Engineer: The starting design is a 65-residue minibinder: SSRRKEVFETLFKAFLAFIKKYAKNDKEDKEELKKIYKDFIEFFEKLLKALKKGDEEEFDKIANS

Its target is an ArsR family transcriptional regulator from Gammaproteobacteria: MDSLTVCKALADDTRLCVLLLLLERGELCVCDLMDVLILSQPKVSRHLAMLRNADLVCSERRGQWMYYRLDPNLPAWVTSMLQAATQGYVARMQELTINSDNGGQPCCQTAC

Predicted complex (target, then binder):
Amino acid sequence: MDSLTVCKALADDTRLCVLLLLLERGELCVCDLMDVLILSQPKVSRHLAMLRNADLVCSERRGQWMYYRLDPNLPAWVTSMLQAATQGYVARMQELTINSDNGGQPCCQTAC
Amino acid sequence: SSRRKEVFETLFKAFLAFIKKYAKNDKEDKEELKKIYKDFIEFFEKLLKALKKGDEEEFDKIANS
């Protein structure tokens, strides 16, 4: 895991929010992330690609949808950084949950 | 602007917390810790410089490079 690559990936509000949401919830599909972040699919997918290229997340196709989670092989130092970052982002995460179109509920059952 | 400052502050505080934790338990990988420390410090210096100038484009360039 290249530490400079990790630094860059973490230094964006959207990417940091994605990582902290995945840390909290385990996995989310792209439509969940669109709803919570209030972003279009192309924008969310761009950030997800950057995170995947940094080896911070992995994806799995289930039916018609891609699901994302933190990479299971994350070094402990990366996980520790994310856990510590949660404390500084509590208000931001609450803001996203309150303002999401779906109220933070998963939307990926069938049509998502 | 204020969101980028919040990102910087959150990451910097998380980094300090990580360093405190790993200095306490860190005998397993001193060379890796030194590299992580160096990379983060150099990166934070670049971001801070952009924040002090109010240069949002430079901040984003650094974060997206």
């Amino acid at each position: 895991m290249d530490s400079l690559t990790v630094c860059k990936a973490l230094a964006d509000d959207t990417r940091l929010c994605v990582l902290l949401l995945l840390l909290e919830r385990g996995e989310l599909c792209v439509c969940d992330l669109m709803d919570v972040l209030i972003l279009s699919q192309p924008k969310v997918s761009r950030h997800l690609a950057m995170l995947r290229n940094a080896d911070l997340v992995c994806s799995e196709r289930r039916g018609q949808w891609m699901y994302y989670r933190l990479d299971p092989n994350l070094p402990a130092w990366v996980t520790s950084m994310l856990q510590a970052a949660t404390q500084g982002y509590v208000a931001r995460m609450q803001e996203l949950t309150i303002n999401s179109d779906n109220g933070g509920q998963p939307c990926c059952q069938t049509a998502c | 602007s204020s969101r980028r400052k919040e990102v910087f502050e959150t990451l910097f505080k998380a980094f300090l917390a990580f360093i405190k934790k790993y200095a306490k338990n860190d005998k397993e990988d001193k060379e890796e810790l030194k590299k992580i420390y160096k990379d983060f410090i150099e990166f934070f210096e670049k971001l801070l410089k952009a924040l002090k100038k109010g240069d949002e484009e430079e901040f984003d360039k650094i974060a997206n490079s």

How does the binder sit?

Analyst: Every structure and outcome here is computed rather than measured. The binder has three helices. The first lays Val7, Leu11, Ala14 and Phe18 along a mostly nonpolar surface that includes target Leu10, Ala11, Trp77, Met81 and Ala84. The second sets Phe40 and Phe43 against target Cys7, and the third hydrogen-bonds to target Arg15. This is our baseline, and each step edits the best binder so far.

Engineer: Do proline in place of Phe18, arginine in place of Phe40 and leucine in place of Ala63 leave binding intact?

Analyst: No, predicted binding is severely impaired, and no reliable pose emerges. Both phenylalanines cover target Trp77 and Met81 in the baseline. Proline may disrupt the first helix, while arginine would put charge into a greasy patch.

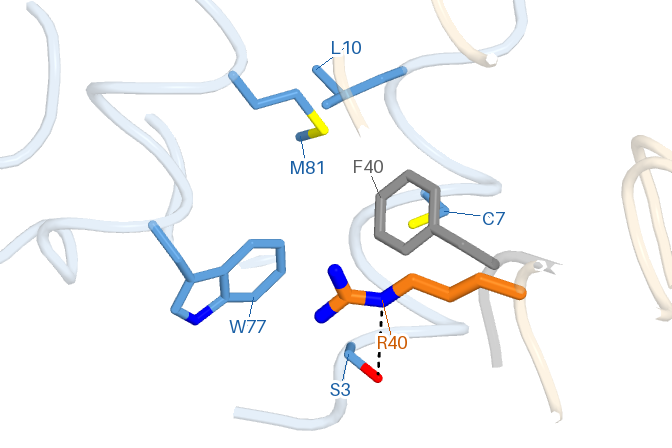
Arginine (orange) in place of binder Phe40 (gray), with target Cys7, Trp77 and Met81 (blue). Throughout, dashed lines are the polar contacts of just the one model drawn; the text follows the consensus of the predictions, so the two can differ.

Engineer: What would you expect from aspartate in place of Glu6, serine in place of Ala14 and tyrosine in place of Phe43?

Analyst: Probably much weaker binding. The shorter Asp6 hardly reaches target Tyr89. Tyr43 keeps the old ring's contacts and Ser14 gains a hydrogen bond to target Ala85's backbone, but burying hydroxyls may cost more than that bond repays.

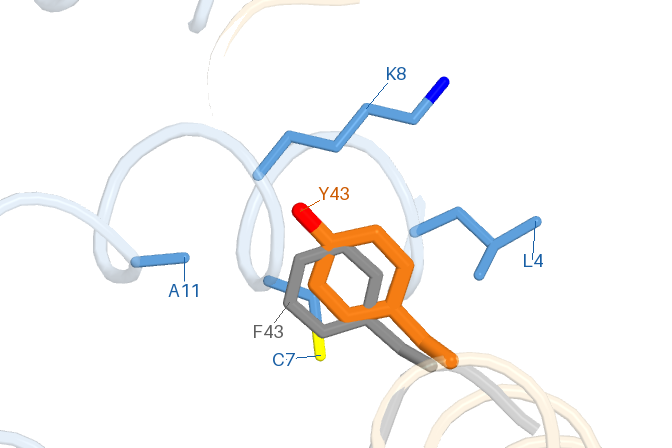
Tyrosine in place of binder Phe43, with target Cys7, Lys8 and Ala11.

Engineer: Do arginine in place of Glu6, tyrosine in place of Phe15 and arginine in place of Phe43 undermine the baseline?

Analyst: Yes, badly, with no dependable complex predicted. The original residues touch target Tyr89, Met81 and the Cys7 patch respectively. Charge at position 43 plausibly suits that patch poorly, though the edits cannot be separated.

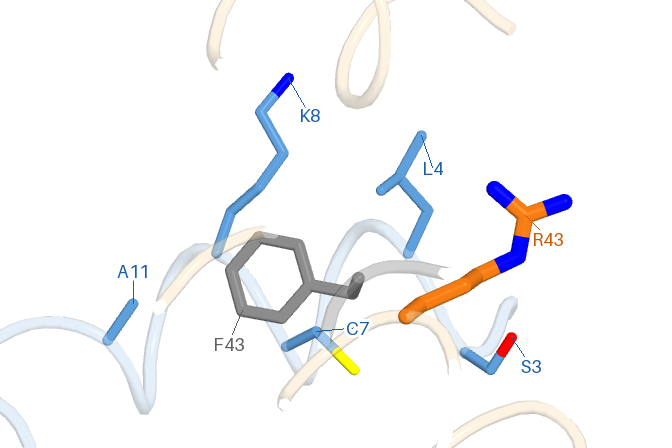
Arginine in place of binder Phe43, with target Cys7, Lys8 and Ala11.

Engineer: Does binding survive isoleucine in place of Ala14, glutamate in place of Asp39 and leucine in place of Phe43?

Analyst: It is predicted to suffer greatly. Glu39 still hydrogen-bonds to target Ser3, but Leu43 loses target Ala11. Ile14 reaches target Met81 while binder Phe15 leaves it, so the added bulk may wedge the helices apart.

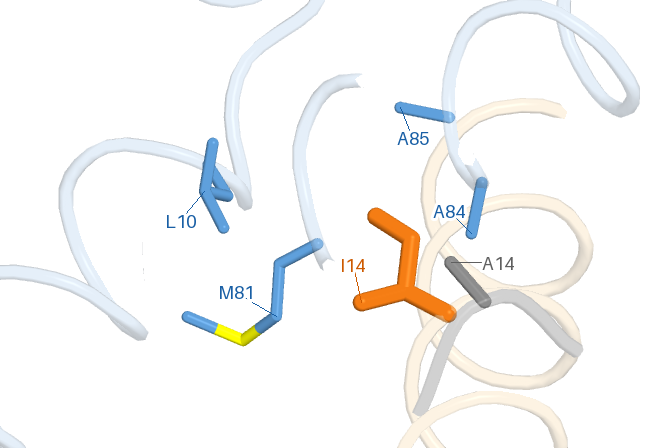
Isoleucine in place of binder Ala14, with target Met81, Ala84 and Ala85.

Engineer: How should leucine in place of Tyr22, tryptophan in place of Phe40 and glutamine in place of Phe43 affect binding?

Analyst: I expect them to weaken it sharply. Leu22 gives up tyrosine's packing and backbone hydrogen bond with target Trp77. Gln43 trades target Lys8 and Ala11 for Leu4, and Trp40's new contacts with target Ser3 and Val6 apparently cannot compensate.

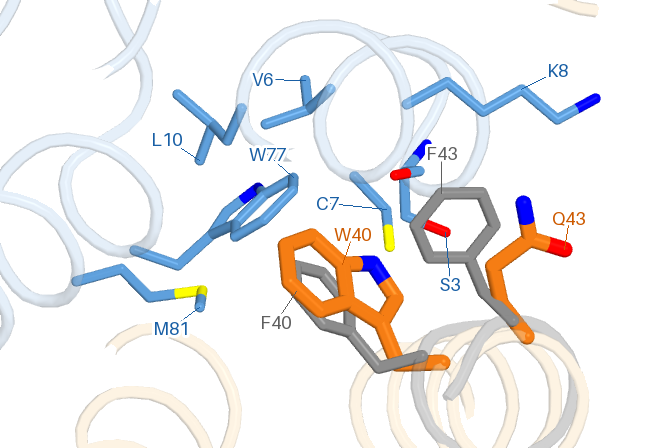
Tryptophan and glutamine in place of binder Phe40 and Phe43, with target Val6, Cys7 and Trp77.

Engineer: Do tyrosine in place of Leu11, glycine in place of Ala14 and leucine in place of Phe59 undercut the baseline?

Analyst: Yes, the prediction is far worse and the binder's placement uncertain. Tyrosine may not fit where Leu11 nestles among target Leu10, Ala11 and Leu16. Glycine removes the methyl facing target Ala84 and tends to loosen helices.

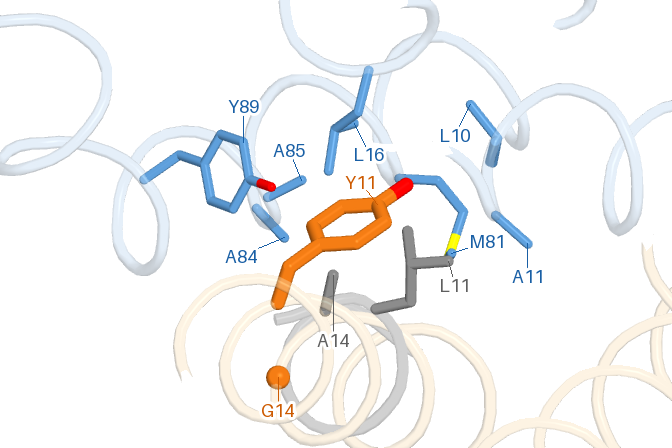
Tyrosine and glycine in place of binder Leu11 and Ala14, overlaid on the baseline pose, with target Leu10, Leu16 and Ala84.

Engineer: Is binding preserved with aspartate in place of Glu6, tyrosine in place of Phe15 and asparagine in place of Phe43?

Analyst: No, modelled binding is much poorer. Tyr15 still meets target Met81, but Asp6 only grazes target Tyr89, and Asn43 shifts from target Lys8 and Ala11 toward Leu4. A small amide is probably poor cover for this patch.

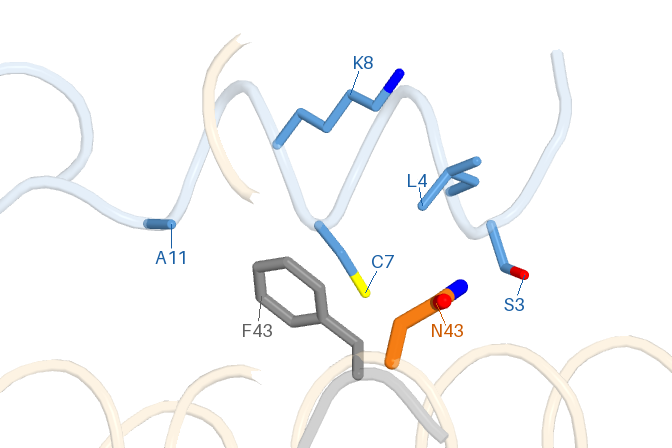
Asparagine in place of binder Phe43, with target Leu4, Cys7 and Ala11.

Engineer: What do you expect of alanine in place of Val7, isoleucine in place of Glu32 and valine in place of Ile36?

Analyst: Weaker predicted binding. Ile32 gains packing against target Trp77 and Val36 keeps its partners, but Ala7 scarcely reaches target Ala11 and Asp13. Valine's two methyls at position 7 may fill useful space.

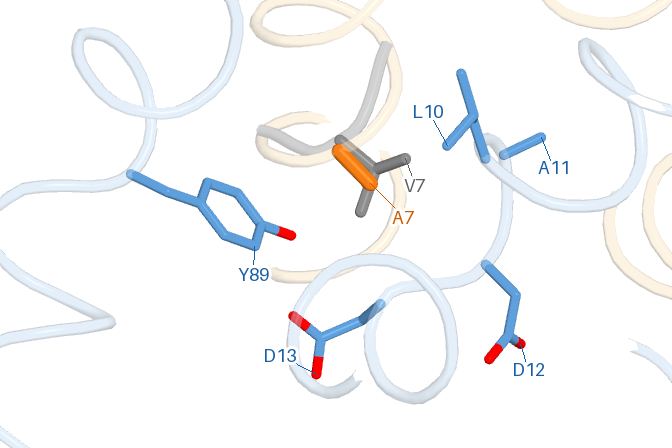
Alanine in place of binder Val7, with target Ala11, Asp13 and Tyr89.

Engineer: Do lysine in place of Arg3, methionine in place of Leu11 and threonine in place of Ala14 compromise the baseline?

Analyst: Yes, heavily, in the prediction. Lys3 loses arginine's contacts, including the salt bridge to target Glu95, and Met11 exchanges target Leu16 for Cys7. Thr14 adds target Met81, yet binder Glu6 and Thr10 shed contacts, suggesting the first helix sits less snugly.

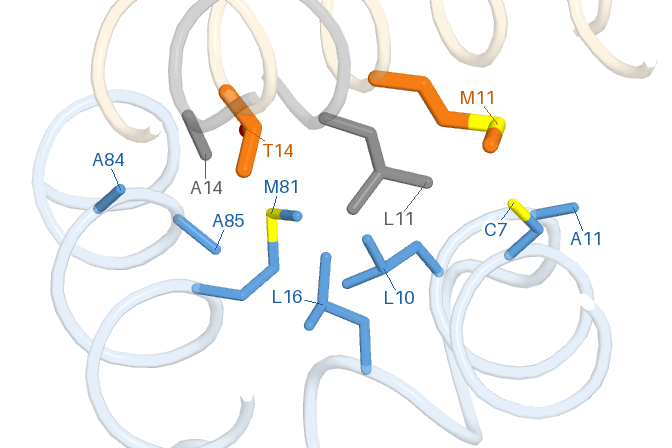
Methionine and threonine in place of binder Leu11 and Ala14, with target Cys7, Leu16 and Met81.

Engineer: Does binding hold with glutamine in place of Arg3, arginine in place of Ile36 and leucine in place of Phe43?

Analyst: No, it is computed to fall steeply, without a trustworthy pose. Glutamine cannot form the salt bridge to target Glu95, leucine offers less surface near target Cys7, and arginine may poorly replace isoleucine against target Trp77. Which matters most is unclear.

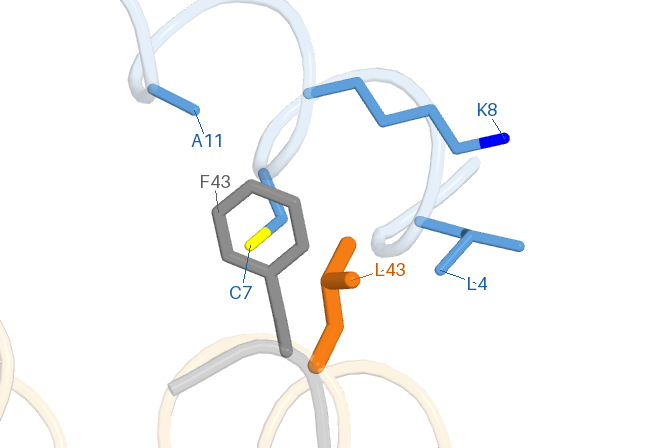
Leucine in place of binder Phe43, with target Cys7, Lys8 and Ala11.

Engineer: What would methionine in place of Ala17, phenylalanine in place of Tyr22 and tyrosine in place of Phe40 do to binding?

Analyst: They are expected to weaken it greatly. Met17 gains packing against target Ala84, but Phe22 leaves target Trp77 and lacks the hydroxyl for that hydrogen bond. Tyr40 keeps its neighbours, though it may bury an unpartnered hydroxyl.

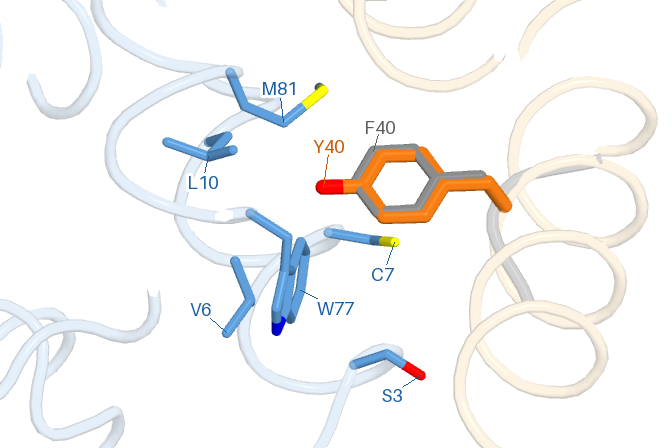
Tyrosine in place of binder Phe40, with target Cys7, Trp77 and Met81.

Engineer: Do leucine in place of Glu6, leucine in place of Phe15 and tyrosine in place of Phe59 undermine the baseline?

Analyst: No, they build on it, improving predicted binding, and all three enter the baseline. Leu6 and Leu15 keep contact with target Tyr89 and Met81 respectively. Where Phe59 only brushes target Ala11, Tyr59 hydrogen-bonds to its backbone. That may help, although binder Thr10 loses its hydrogen bond to target Gly88 and binder Lys35 its salt bridge to target Asp2.

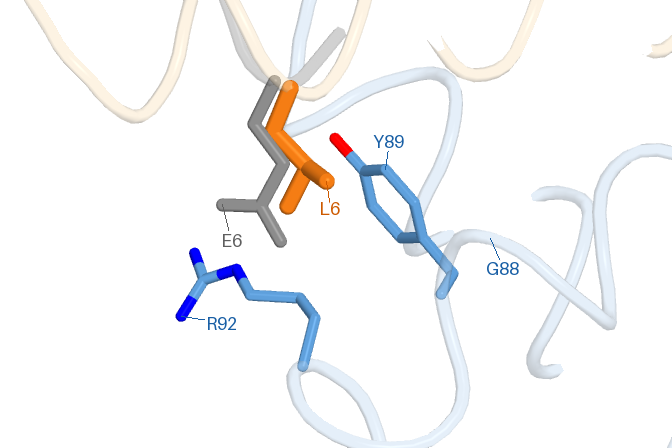
Leucine in place of binder Glu6, with target Gly88, Tyr89 and Arg92.

Engineer: Do valine in place of Phe43, leucine in place of Lys46 and asparagine in place of Ser65 leave binding intact?

Analyst: Yes, and predicted binding improves, so these edits are carried forward too. Val43 keeps target Cys7 and Lys8 while releasing target Leu4 and Ala11. Binder Phe44 now reaches that cysteine, perhaps because valine leaves room. Position 46 has no lasting target contact before or after, and Asn65 loses serine's hydrogen bond to target Lys8, so contacts explain the gain only partly.

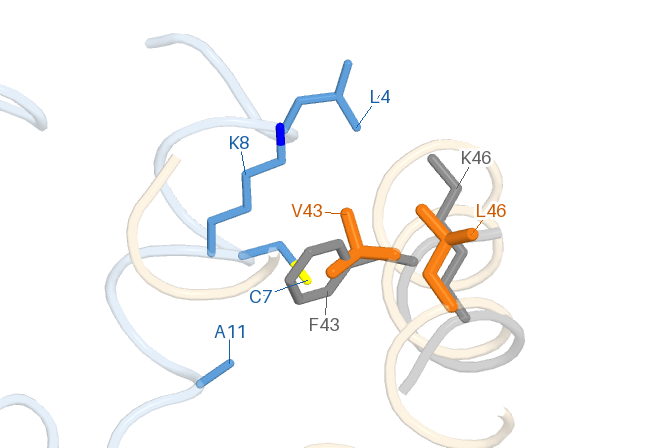
Valine and leucine in place of binder Phe43 and Lys46, with target Cys7 and Lys8.

Engineer: What change, if any, do you expect from glutamate in place of Leu6, methionine in place of Tyr22 and valine in place of Ala63?

Analyst: Probably none, and the baseline stays. Glu6 still lies against target Tyr89, suggesting leucine is not essential there. Tyr22 is by now marginal to the interface, so Met22 has little to lose. Val63 keeps the bond to target Arg15, which uses the binder's backbone.

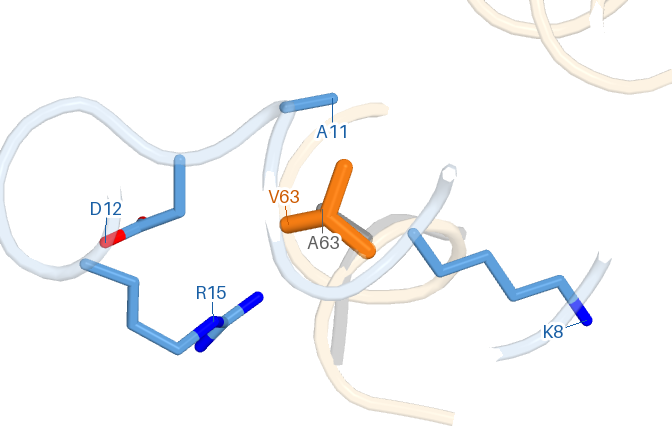
Valine in place of binder Ala63, with target Ala11 and Arg15.

Engineer: Do glycine in place of Ala14, proline in place of Lys35 and tyrosine in place of Phe40 erode the baseline's strengths?

Analyst: Yes, predicted binding is far weaker. Gly14 nearly loses target Met81 and Ala84, and Tyr40 again brings a hydroxyl among nonpolar neighbours. Position 35 only skims target Ser3 either way, but proline could distort the second helix.

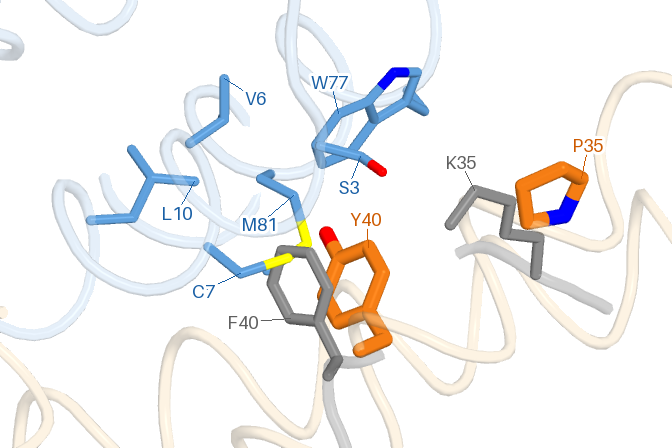
Tyrosine and proline in place of binder Phe40 and Lys35, with target Ser3, Cys7 and Trp77.

Engineer: Is binding retained with glutamine in place of Arg3, isoleucine in place of Leu6 and asparagine in place of Glu32?

Analyst: Yes, it is predicted to be essentially untouched, and the edits are not kept. Gln3 swaps the salt bridge to target Glu95 for hydrogen bonds to target Asp13 and Tyr89, and removes a like charge beside target Arg92, plausibly an even trade. Ile6 loosens against target Tyr89, while position 32 stays peripheral.

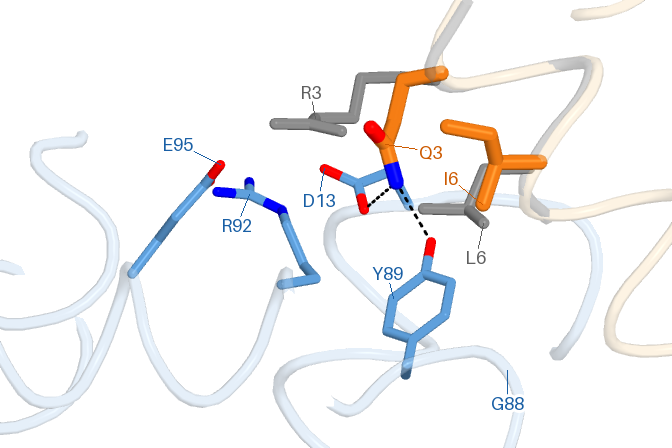
Glutamine and isoleucine in place of binder Arg3 and Leu6, with target Asp13, Tyr89, Arg92 and Glu95.

Engineer: How would leucine in place of Ile41, glutamate in place of Lys52 and isoleucine in place of Ala63 affect binding?

Analyst: I expect no real difference, so the baseline stands. Positions 41 and 52 make no sustained target contact. Ile63 keeps target Ala11 and Arg15 and adds target Asp12, suggesting spare room there.

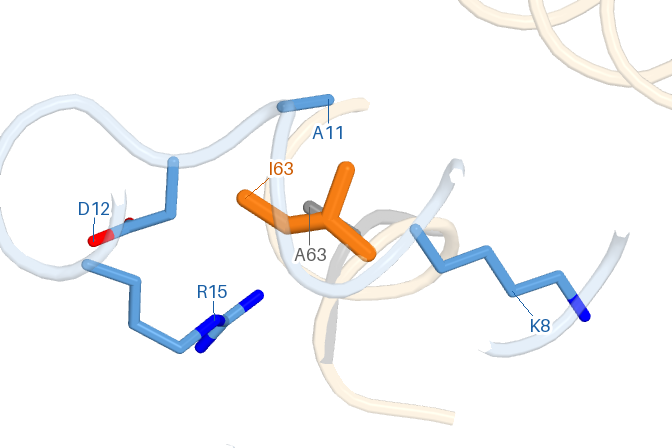
Isoleucine in place of binder Ala63, with target Ala11, Asp12 and Arg15.

Engineer: Which design comes out best overall?

Analyst: The one carrying Leu6, Leu15, Val43, Leu46, Tyr59 and Asn65, which has a confidently modelled interface and better predicted binding than the start: SSRRKLVFETLFKALLAFIKKYAKNDKEDKEELKKIYKDFIEVFELLLKALKKGDEEEYDKIANN

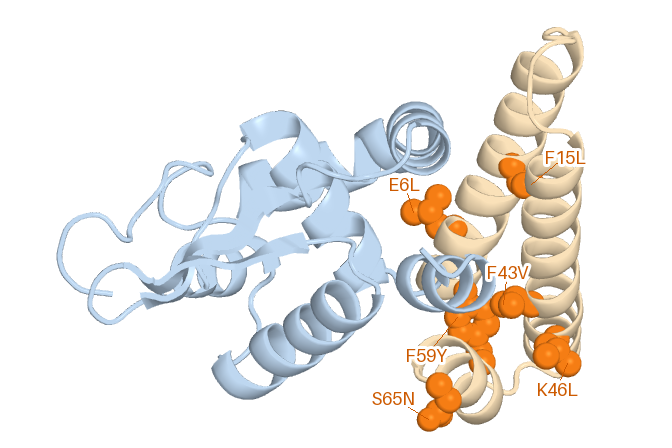
The final complex, with the target pale blue, the binder pale orange and side chains changed from the start as orange spheres.

Engineer: What does this target want from a binder?

Analyst: The predictions favor a closely fitted nonpolar core, though grouped edits make each position's role an inference. Binder Val7 and Leu11 cover target Ala11, binder Phe18 and Phe40 cover target Trp77 and Met81, and binder Ala14 fits against target Ala84. Every step that alters one of these five fares worse, whether position 14 grows or shrinks.

At binder position 43, they favor a nonpolar side chain, particularly valine with Phe44 sharing target Cys7, although leucine appears only in losing combinations. Around the core, the favored design hydrogen-bonds through Asp39 to target Ser3, Tyr59 to target Ala11, and Ala63 and Asn64 to target Arg15. Binder positions 3, 6 and 63 tolerate some variety. The predictions argue against prolines within the helices and against charged or polar side chains at positions 11, 14, 40 and 43.